Interviewer: The target is the SufBD protein, with this sequence: MINEESVEMLVRQLRSPNNKVAYCALKSLVEASGQSDEVYHYMDTFIEMMSDQNSYVRTRGLTLIACNARWDEAGKIEKIIDEYLEHVTDEKPITARQCVKALAQVAEEKPQLTARISDALRHADLSKYTDSMRPLVQGDICDVLLTLNSLK

The starting minibinder is: METKREFLKRMKREIEELLKKVDTEEFKFYLKNFKDAVEHYEKRDPDDEWTKEDKKDLGELYKPFKELKKEIEEEEKEEEKKKQ

Folding the sequences together gives this model.
């Protein structure tokens, strides 16, 4: 079980240049997010991480926002959903794939966002991705759109 | 020197081995991304030369795989030391 000081340290470790440290911190924070709202108190930090130059940091931010959607009674996600949705076509296709996958979880916890999310996924312009990566992102989008349709 | 086809076959095998060992969704996510790309390259043409764009994509996909492999190897060494 982690406490407030441990959460603060783990959140700082999300930006570690050592990916092992950062991945371990992410694992602990995701697990804690499923059990209580302790990690949610750092939501503003995760929102800031979406604009990081390092795509691994952006991916971790997108992940932690989604897994804390259940605690977001204040509506922070609604306020930044357009910024979140920009990452459906993130510069890095791996980050885009995580954003797309995470959006299913966001919609599950915030059904009022489903229409906005579905619209962004349907209109995502994937032409900037290579022939190798474009079908992968498109496939994820199609899978999530099916999931979102079942939530209606 | 390892051919594209040999590299893809080796990567596919190593990815499957690592998938048996990982316990977090983040590690599985990066391994599955790499696996998907390896399978895509196999279907397209495993005997052609690597394009500049494919090498760039491959490098980005390979980084998290390499770090994960190193982490698991270090964990296995630590577990062996505890048994001694």
């Amino acid at each position: 079980m982690i406490n407030e000081e441990s959460v603060e340290m783990l959140v700082r470790q999300l930006r570690s240049p050592n990916n092992k440290v950062a991945y371990c911190a992410l694992k602990s924070l995701v697990e804690a997010s499923g059990q209580s709202d302790e990690v949610y108190h750092y939501m503003d930090t995760f929102i800031e991480m979406m604009s990081d130059q390092n795509s691994y940091v952006r991916t971790r931010g997108l992940t932690l926002i989604a897994c804390n959607a259940r605690w977001d009674e204040a509506g922070k996600i609604e306020k930044i959903i357009d910024e979140y949705l920009e990452h459906v076509t993130d510069e890095k296709p791996i980050t885009a794939r995580q954003c797309v996958k995470a959006l299913a979880q966001v919609a599950e916890e915030k059904p009022q966002l489903t229409a906005r999310i579905s619209d962004a996924l349907r209109h995502a312009d994937l032409s900037k991705y290579t022939d190798s990566m474009r079908p992968l992102v498109q496939g994820d989008i199609c899978d999530v759109l099916l999931t979102l349709n079942s939530l209606k | 020197m390892e051919t594209k086809r040999e590299f893809l076959k080796r990567m596919k095998r190593e990815i499957e081995e690592l998938l048996k060992k990982v316990d977090t969704e983040e590690f599985k996510f990066y391994l599955k991304n790499f696996k998907d790309a390896v399978e895509h390259y196999e279907k397209r043409d495993p005997d052609d030369e690597w394009t500049k764009e494919d090498k760039k994509d491959l490098g980005e996909l390979y980084k998290p795989f390499k770090e994960l492999k190193k982490e698991i190897e270090e964990e296995e060494k630590e577990e062996e030391k505890k048994k001694q």

Designer: Every structure and every effect on binding discussed here is predicted by computation, not measured.

Interviewer: The first round mutates the binder from F to T at position 29, Y to I at 30, D to N at 57 and E to T at 67. What happens?

Designer: F29 and Y30 cover the target's I94 and nearby residues, D57 hydrogen-bonds to its T130, and E67 grazes its N19. Predicted affinity falls sharply, and no reliable pose emerges. Losing aromatic surface may contribute, but the mutations can't be separated.

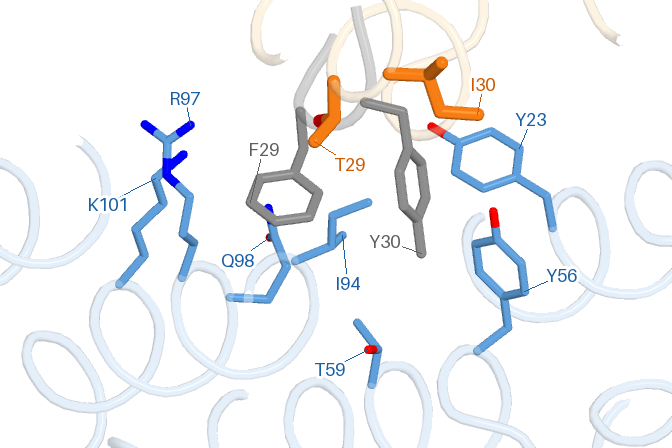
F to T at position 29 and Y to I at 30 near the target's Y23, Y56, I94 and Q98, with old side chains gray, new ones orange and target residues blue. Each close-up shows one of several predicted models, with close polar atoms joined by dashes; the text counts only contacts that most of the models share.

Interviewer: And D to T at position 57 alone?

Designer: That replaces the carboxylate bonded to the target's T130. The modelled interaction gets weaker and the placement becomes uncertain, so a hydroxyl seems a poor substitute.

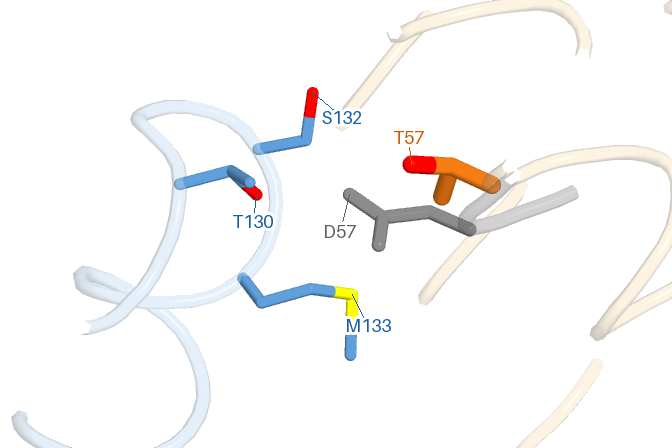
D to T at position 57, laid onto the parent's pose, with the target's T130, S132 and M133.

Interviewer: What about F to Y at position 29?

Designer: F29, in helix 2, rests against the target's I94 and Q98. Predicted affinity falls, with no dependable pose. Perhaps the added hydroxyl is hard to accommodate.

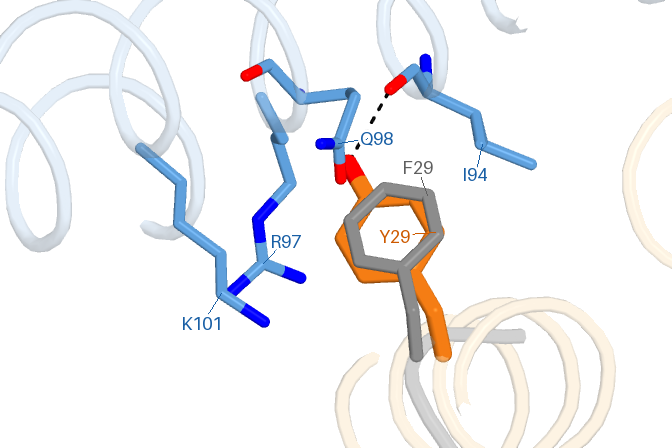
F to Y at position 29, with the target's I94, R97, Q98 and K101.

Interviewer: D to Y at position 23?

Designer: This loop aspartate forms a salt bridge with the target's K27. Predicted affinity holds about steady, so the parent stays. Tyrosine only brushes K27, suggesting the bridge contributes little.

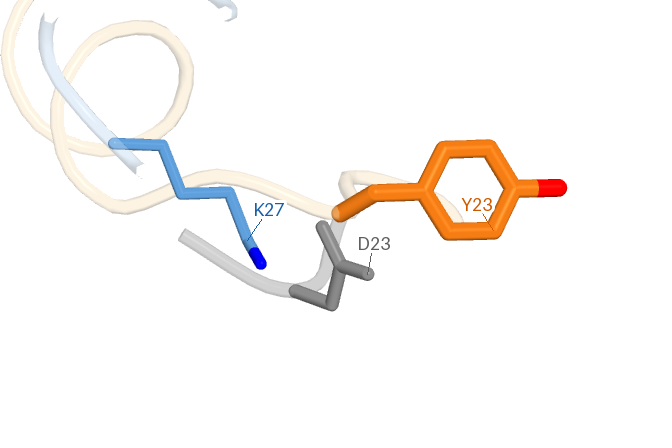
D to Y at position 23, with the target's K27.

Interviewer: Next door, T to E at position 24?

Designer: T24 leans on the target's K27 too. The modelled interaction is essentially unchanged, and the mutation isn't kept. Glutamate touches the lysine without forming a salt bridge.

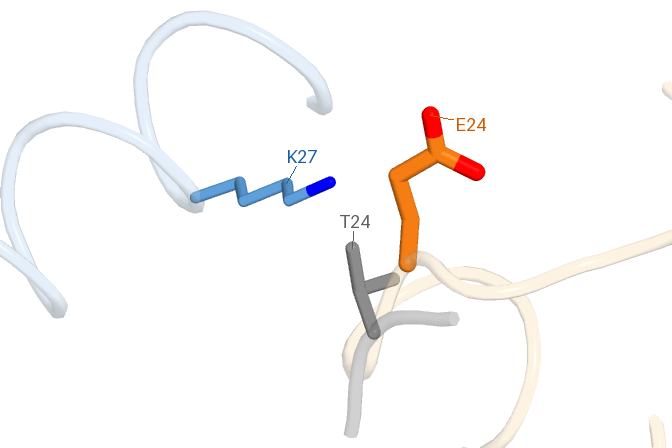
T to E at position 24, with the target's K27.

Interviewer: How does Y to N at position 30 fare?

Designer: Y30 sits against the target's Y23, Y56 and I94. Predicted affinity rises, making this the parent. Asparagine still touches I94 and now hydrogen-bonds to Y56, while the binder shifts toward the target's N19 and K20. A small polar group probably complements the tyrosine hydroxyl better than a bulky ring does.

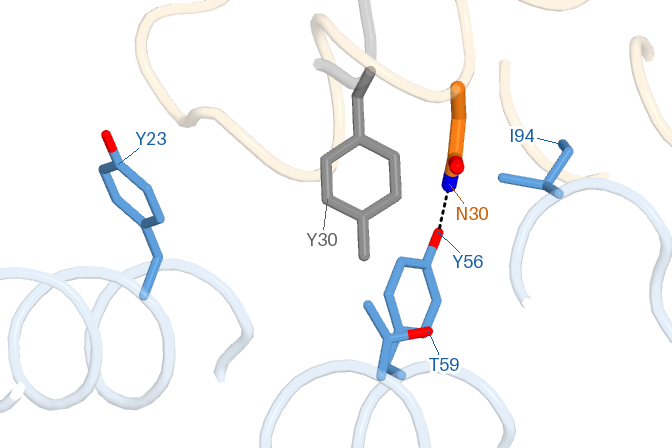
Y to N at position 30, with the target's Y23, Y56 and I94.

Interviewer: Then Y to W at position 41?

Designer: In this parent, Y41 hardly reaches the target's loop residue S132. The modelled interaction gets stronger, and the mutation carries forward. Tryptophan lies against S132 and hydrogen-bonds to it, plausibly because the larger ring closes the gap. The pose shifts again, letting the binder's N30 bond to the target's Y23.

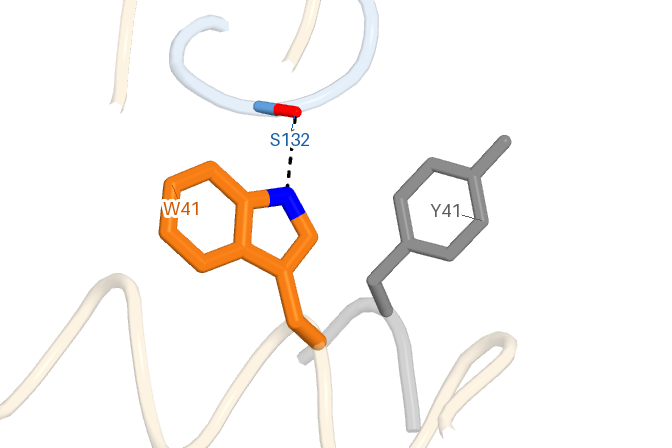
Y to W at position 41, with the target's S132.

Interviewer: Now E to V at position 26, H to L at 40, E to L at 53 and D to Y at 54?

Designer: E26 forms a salt bridge with the target's R60, and the others contact its T130 to S132 loop. Predicted affinity falls steeply, leaving no trustworthy pose. Removing so many polar partners probably hurts, though no single culprit is identifiable.

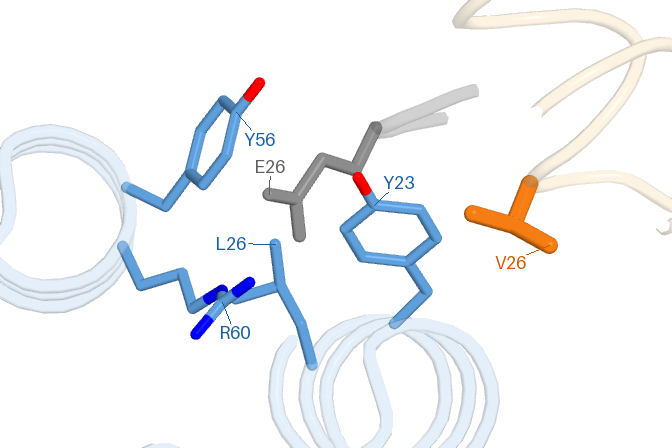
E to V at position 26, laid onto the parent's pose, with the target's Y23, L26, Y56 and R60.

Interviewer: E to Q at position 71?

Designer: E71, in helix 3, pairs with the target's K20. Predicted affinity barely moves, and the parent stands. Glutamine keeps the contact without the salt bridge, so the charge looks dispensable.

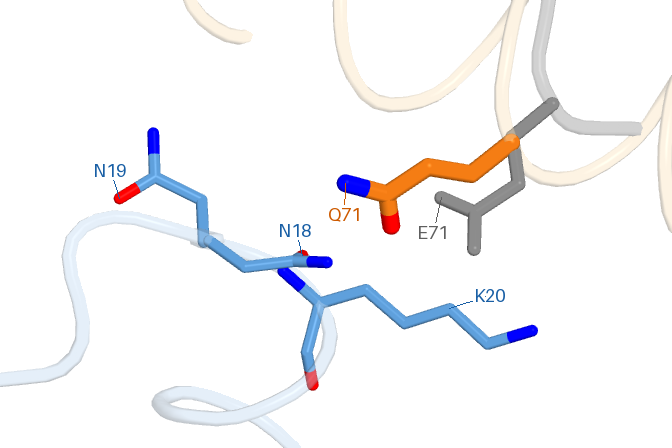
E to Q at position 71, with the target's N18, N19 and K20.

Interviewer: P to V at position 64?

Designer: P64 just skims the target's Y56. The modelled interaction gets much weaker. Valine makes no lasting contact, and the binder moves, losing several contacts with the target's Y23 and L26. Proline may help shape helix 3, but that is a guess.

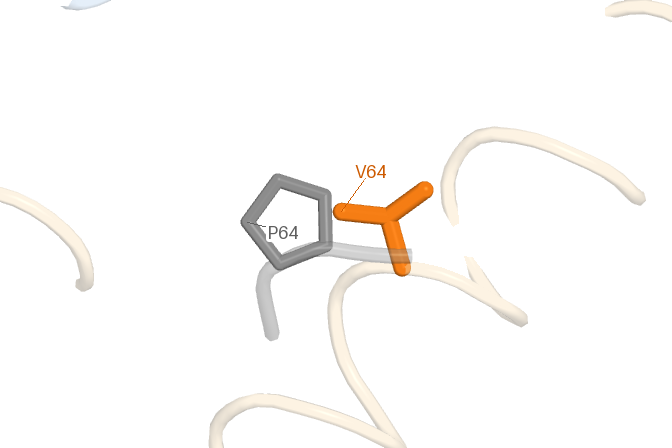
P to V at position 64, with the old binder laid onto the new pose and no target residue close enough to draw.

Interviewer: What does E to K at position 53 do?

Designer: E53 touches the target's T130, near the like-charged D131. Predicted affinity falls a long way. Lysine finds no steady partner, and the binder's H40 loses its bond to the D131 backbone. Simple charge matching would suggest a gain, and the contacts don't fully explain the loss.

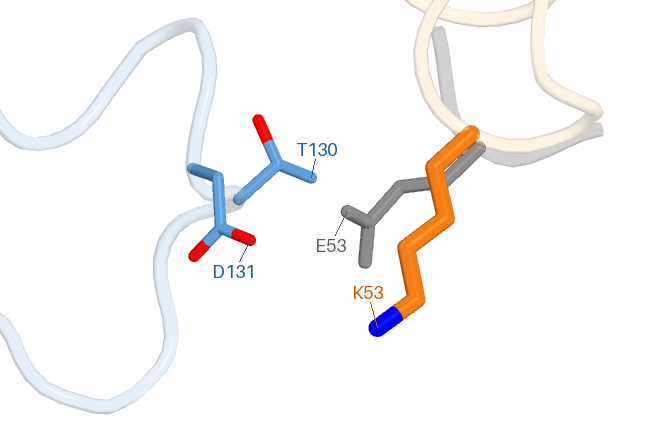
E to K at position 53, with the target's T130 and D131.

Interviewer: D to S at position 57?

Designer: D57 still touches and hydrogen-bonds to the target's T130. The modelled interaction gets far weaker, with no credible pose. As with threonine, a hydroxyl apparently can't replace the carboxylate.

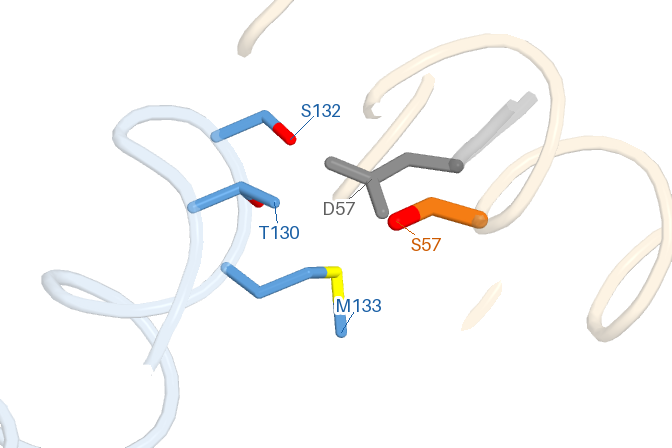
D to S at position 57, with the target's T130, S132 and M133.

Interviewer: And W to H at position 41?

Designer: W41 presses on and bonds to the target's S132. Predicted affinity falls heavily. Histidine keeps both contacts, but neighbouring H40 loses hold of the target's D131 and S132. Tryptophan's bulk may support the surrounding arrangement.

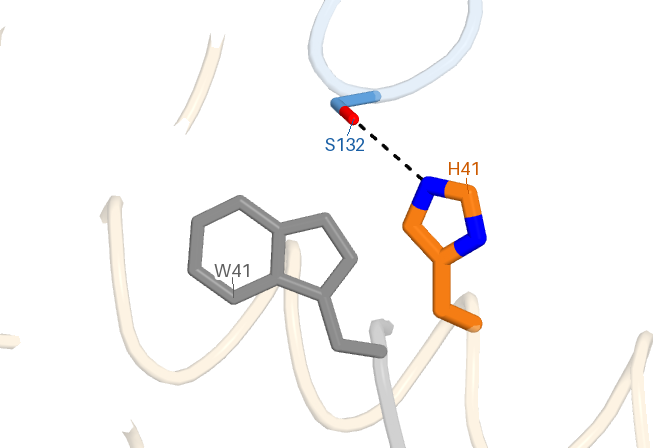
W to H at position 41, with the target's S132.

Interviewer: Take A to Y at position 37, H to Q at 40, R to H at 44 and D to L at 57.

Designer: A37 grazes the target's L136, while the others hydrogen-bond along its T130 to S132 loop. The modelled interaction gets much weaker, and the pose is unresolved. Losing D57 is a plausible cause, given its single mutations, but the others may contribute.

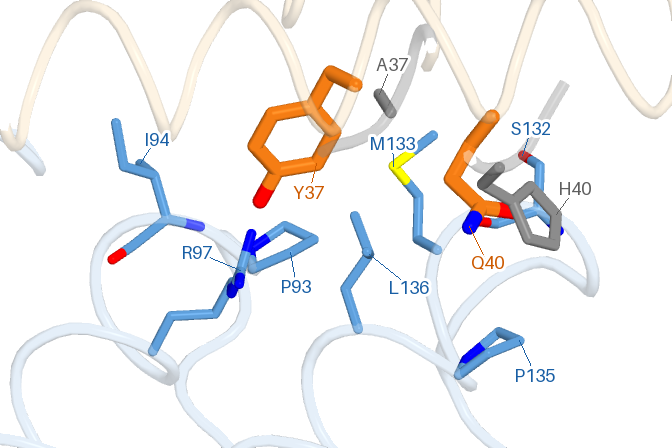
H to Q at position 40 and A to Y at 37, with target residues including S132, M133, P135 and L136.

Interviewer: How about K to E at position 32, N to T at 33, H to R at 40 and P to E at 64?

Designer: K32 has no steady partner. N33 contacts the target's I94 and R97, H40 its D131, S132 and P135, and P64 marginally its Y56. Predicted affinity rises, and all four enter the parent. T33 keeps the R97 hydrogen bond and adds packing on M133, which suits its methyl group. R40 rests on P135, E64 grazes M133, and E32 stays unengaged. The pose shifts, bringing the binder's D23 and T24 against the target's K20 and N19. No mutation can take individual credit.

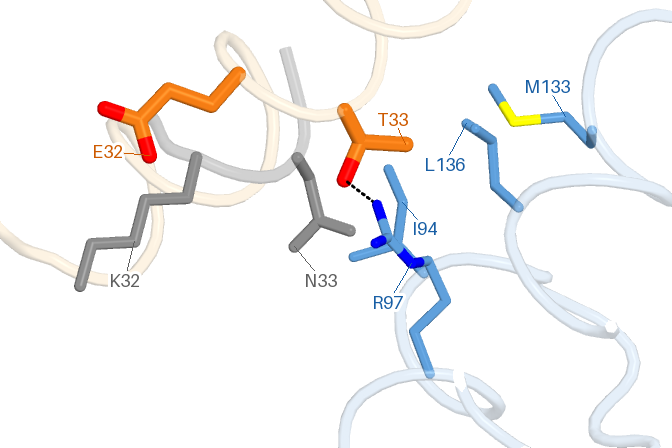
N to T at position 33 and K to E at 32, with the target's I94, R97, M133 and L136.

Interviewer: Next, F to I at position 34, E to L at 71, E to R at 75 and E to D at 79?

Designer: F34 lies on the target's M133, E71 now bonds to its Y56, and E75 bonds to its N19 and K20 backbone. E79 has no stable contact. Predicted affinity falls sharply. I34 scarcely reaches M133, L71 touches Y56 without bonding, and R75 puts positive charge beside K20. Any of these could matter.

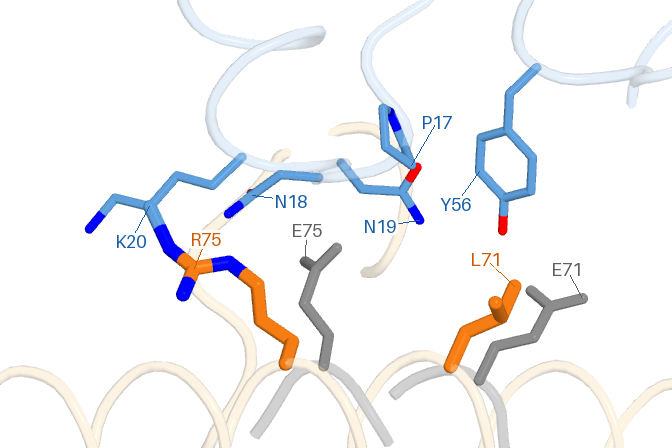
E to R at position 75 and E to L at 71, with the target's N18, N19, K20 and Y56.

Interviewer: E to D at position 26, F to W at 29, F to R at 34 and D to I at 36?

Designer: E26 engages the target's N19, Y23, Y56 and R60, and F29 its I94, R97, Q98 and K101. F34 and D36 touch its M133 and L136. The modelled interaction gets weaker. Most contacts survive, but D26 loses Y23 and W29 loses I94, so looser packing is a possible cause.

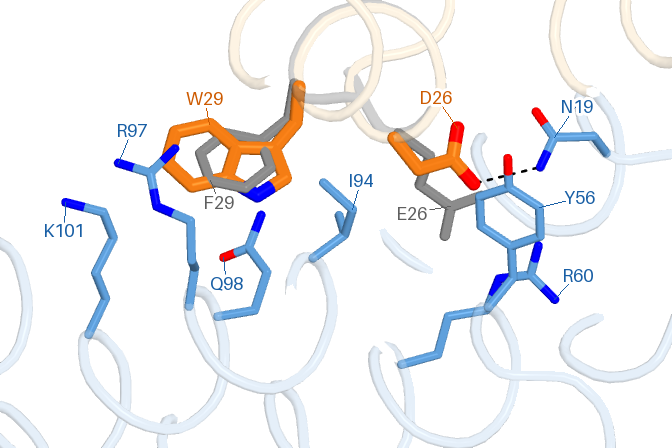
E to D at position 26 and F to W at 29, with target residues including Y56, R60, I94 and R97.

Interviewer: And K to E at position 12, F to D at 27, T to S at 33 and F to Y at 34?

Designer: K12 has no regular target partner, F27 touches the target's N19, and T33 and F34 both meet its M133. Predicted affinity falls. D27 bonds to the target's Y56, but S33 and Y34 both leave M133, and the binder's T24 and E26 lose their bonds to N19. Together, those losses may outweigh the new bond.

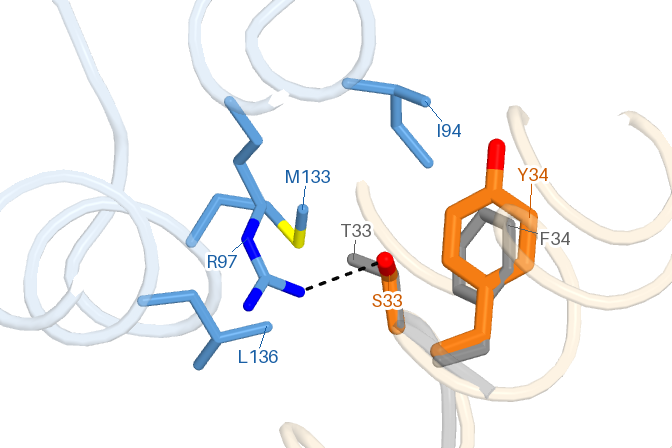
T to S at position 33 and F to Y at 34, with the target's I94, R97, M133 and L136.

Interviewer: Which design comes out best?

Designer: The parent carrying N30, E32, T33, R40, W41 and E64. Its modelled interaction is much stronger than the starting design's, with a confidently predicted interface: METKREFLKRMKREIEELLKKVDTEEFKFNLETFKDAVERWEKRDPDDEWTKEDKKDLGELYKEFKELKKEIEEEEKEEEKKKQ

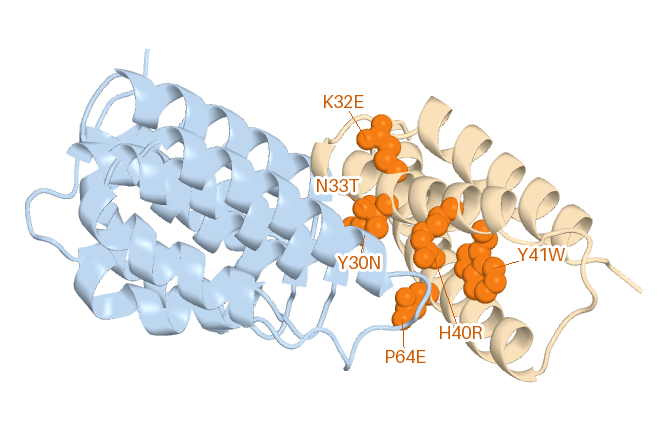
The final complex, with the target pale blue, the binder pale orange and side chains differing from the start as orange spheres.

Interviewer: So what does this target want from a binder?

Designer: The predictions favor small polar residues amid aromatic packing on helix 2, with asparagine at 30 bonding to the target's Y56 and phenylalanine at 29 covering its I94 and Q98. At the target's loop around S132, they favor a large tryptophan at 41 and aspartate at 57.

With less certainty, since these changed only in groups, they favor E26 facing the target's R60, T33 and F34 on its M133, and E75 at its N19 and K20 backbone.

They argue against tyrosine at 29, histidine at 41, lysine at 53, serine or threonine at 57, and valine at 64. Salt bridges from 23 and 71 to target lysines appear to add little in the poses where they were tested.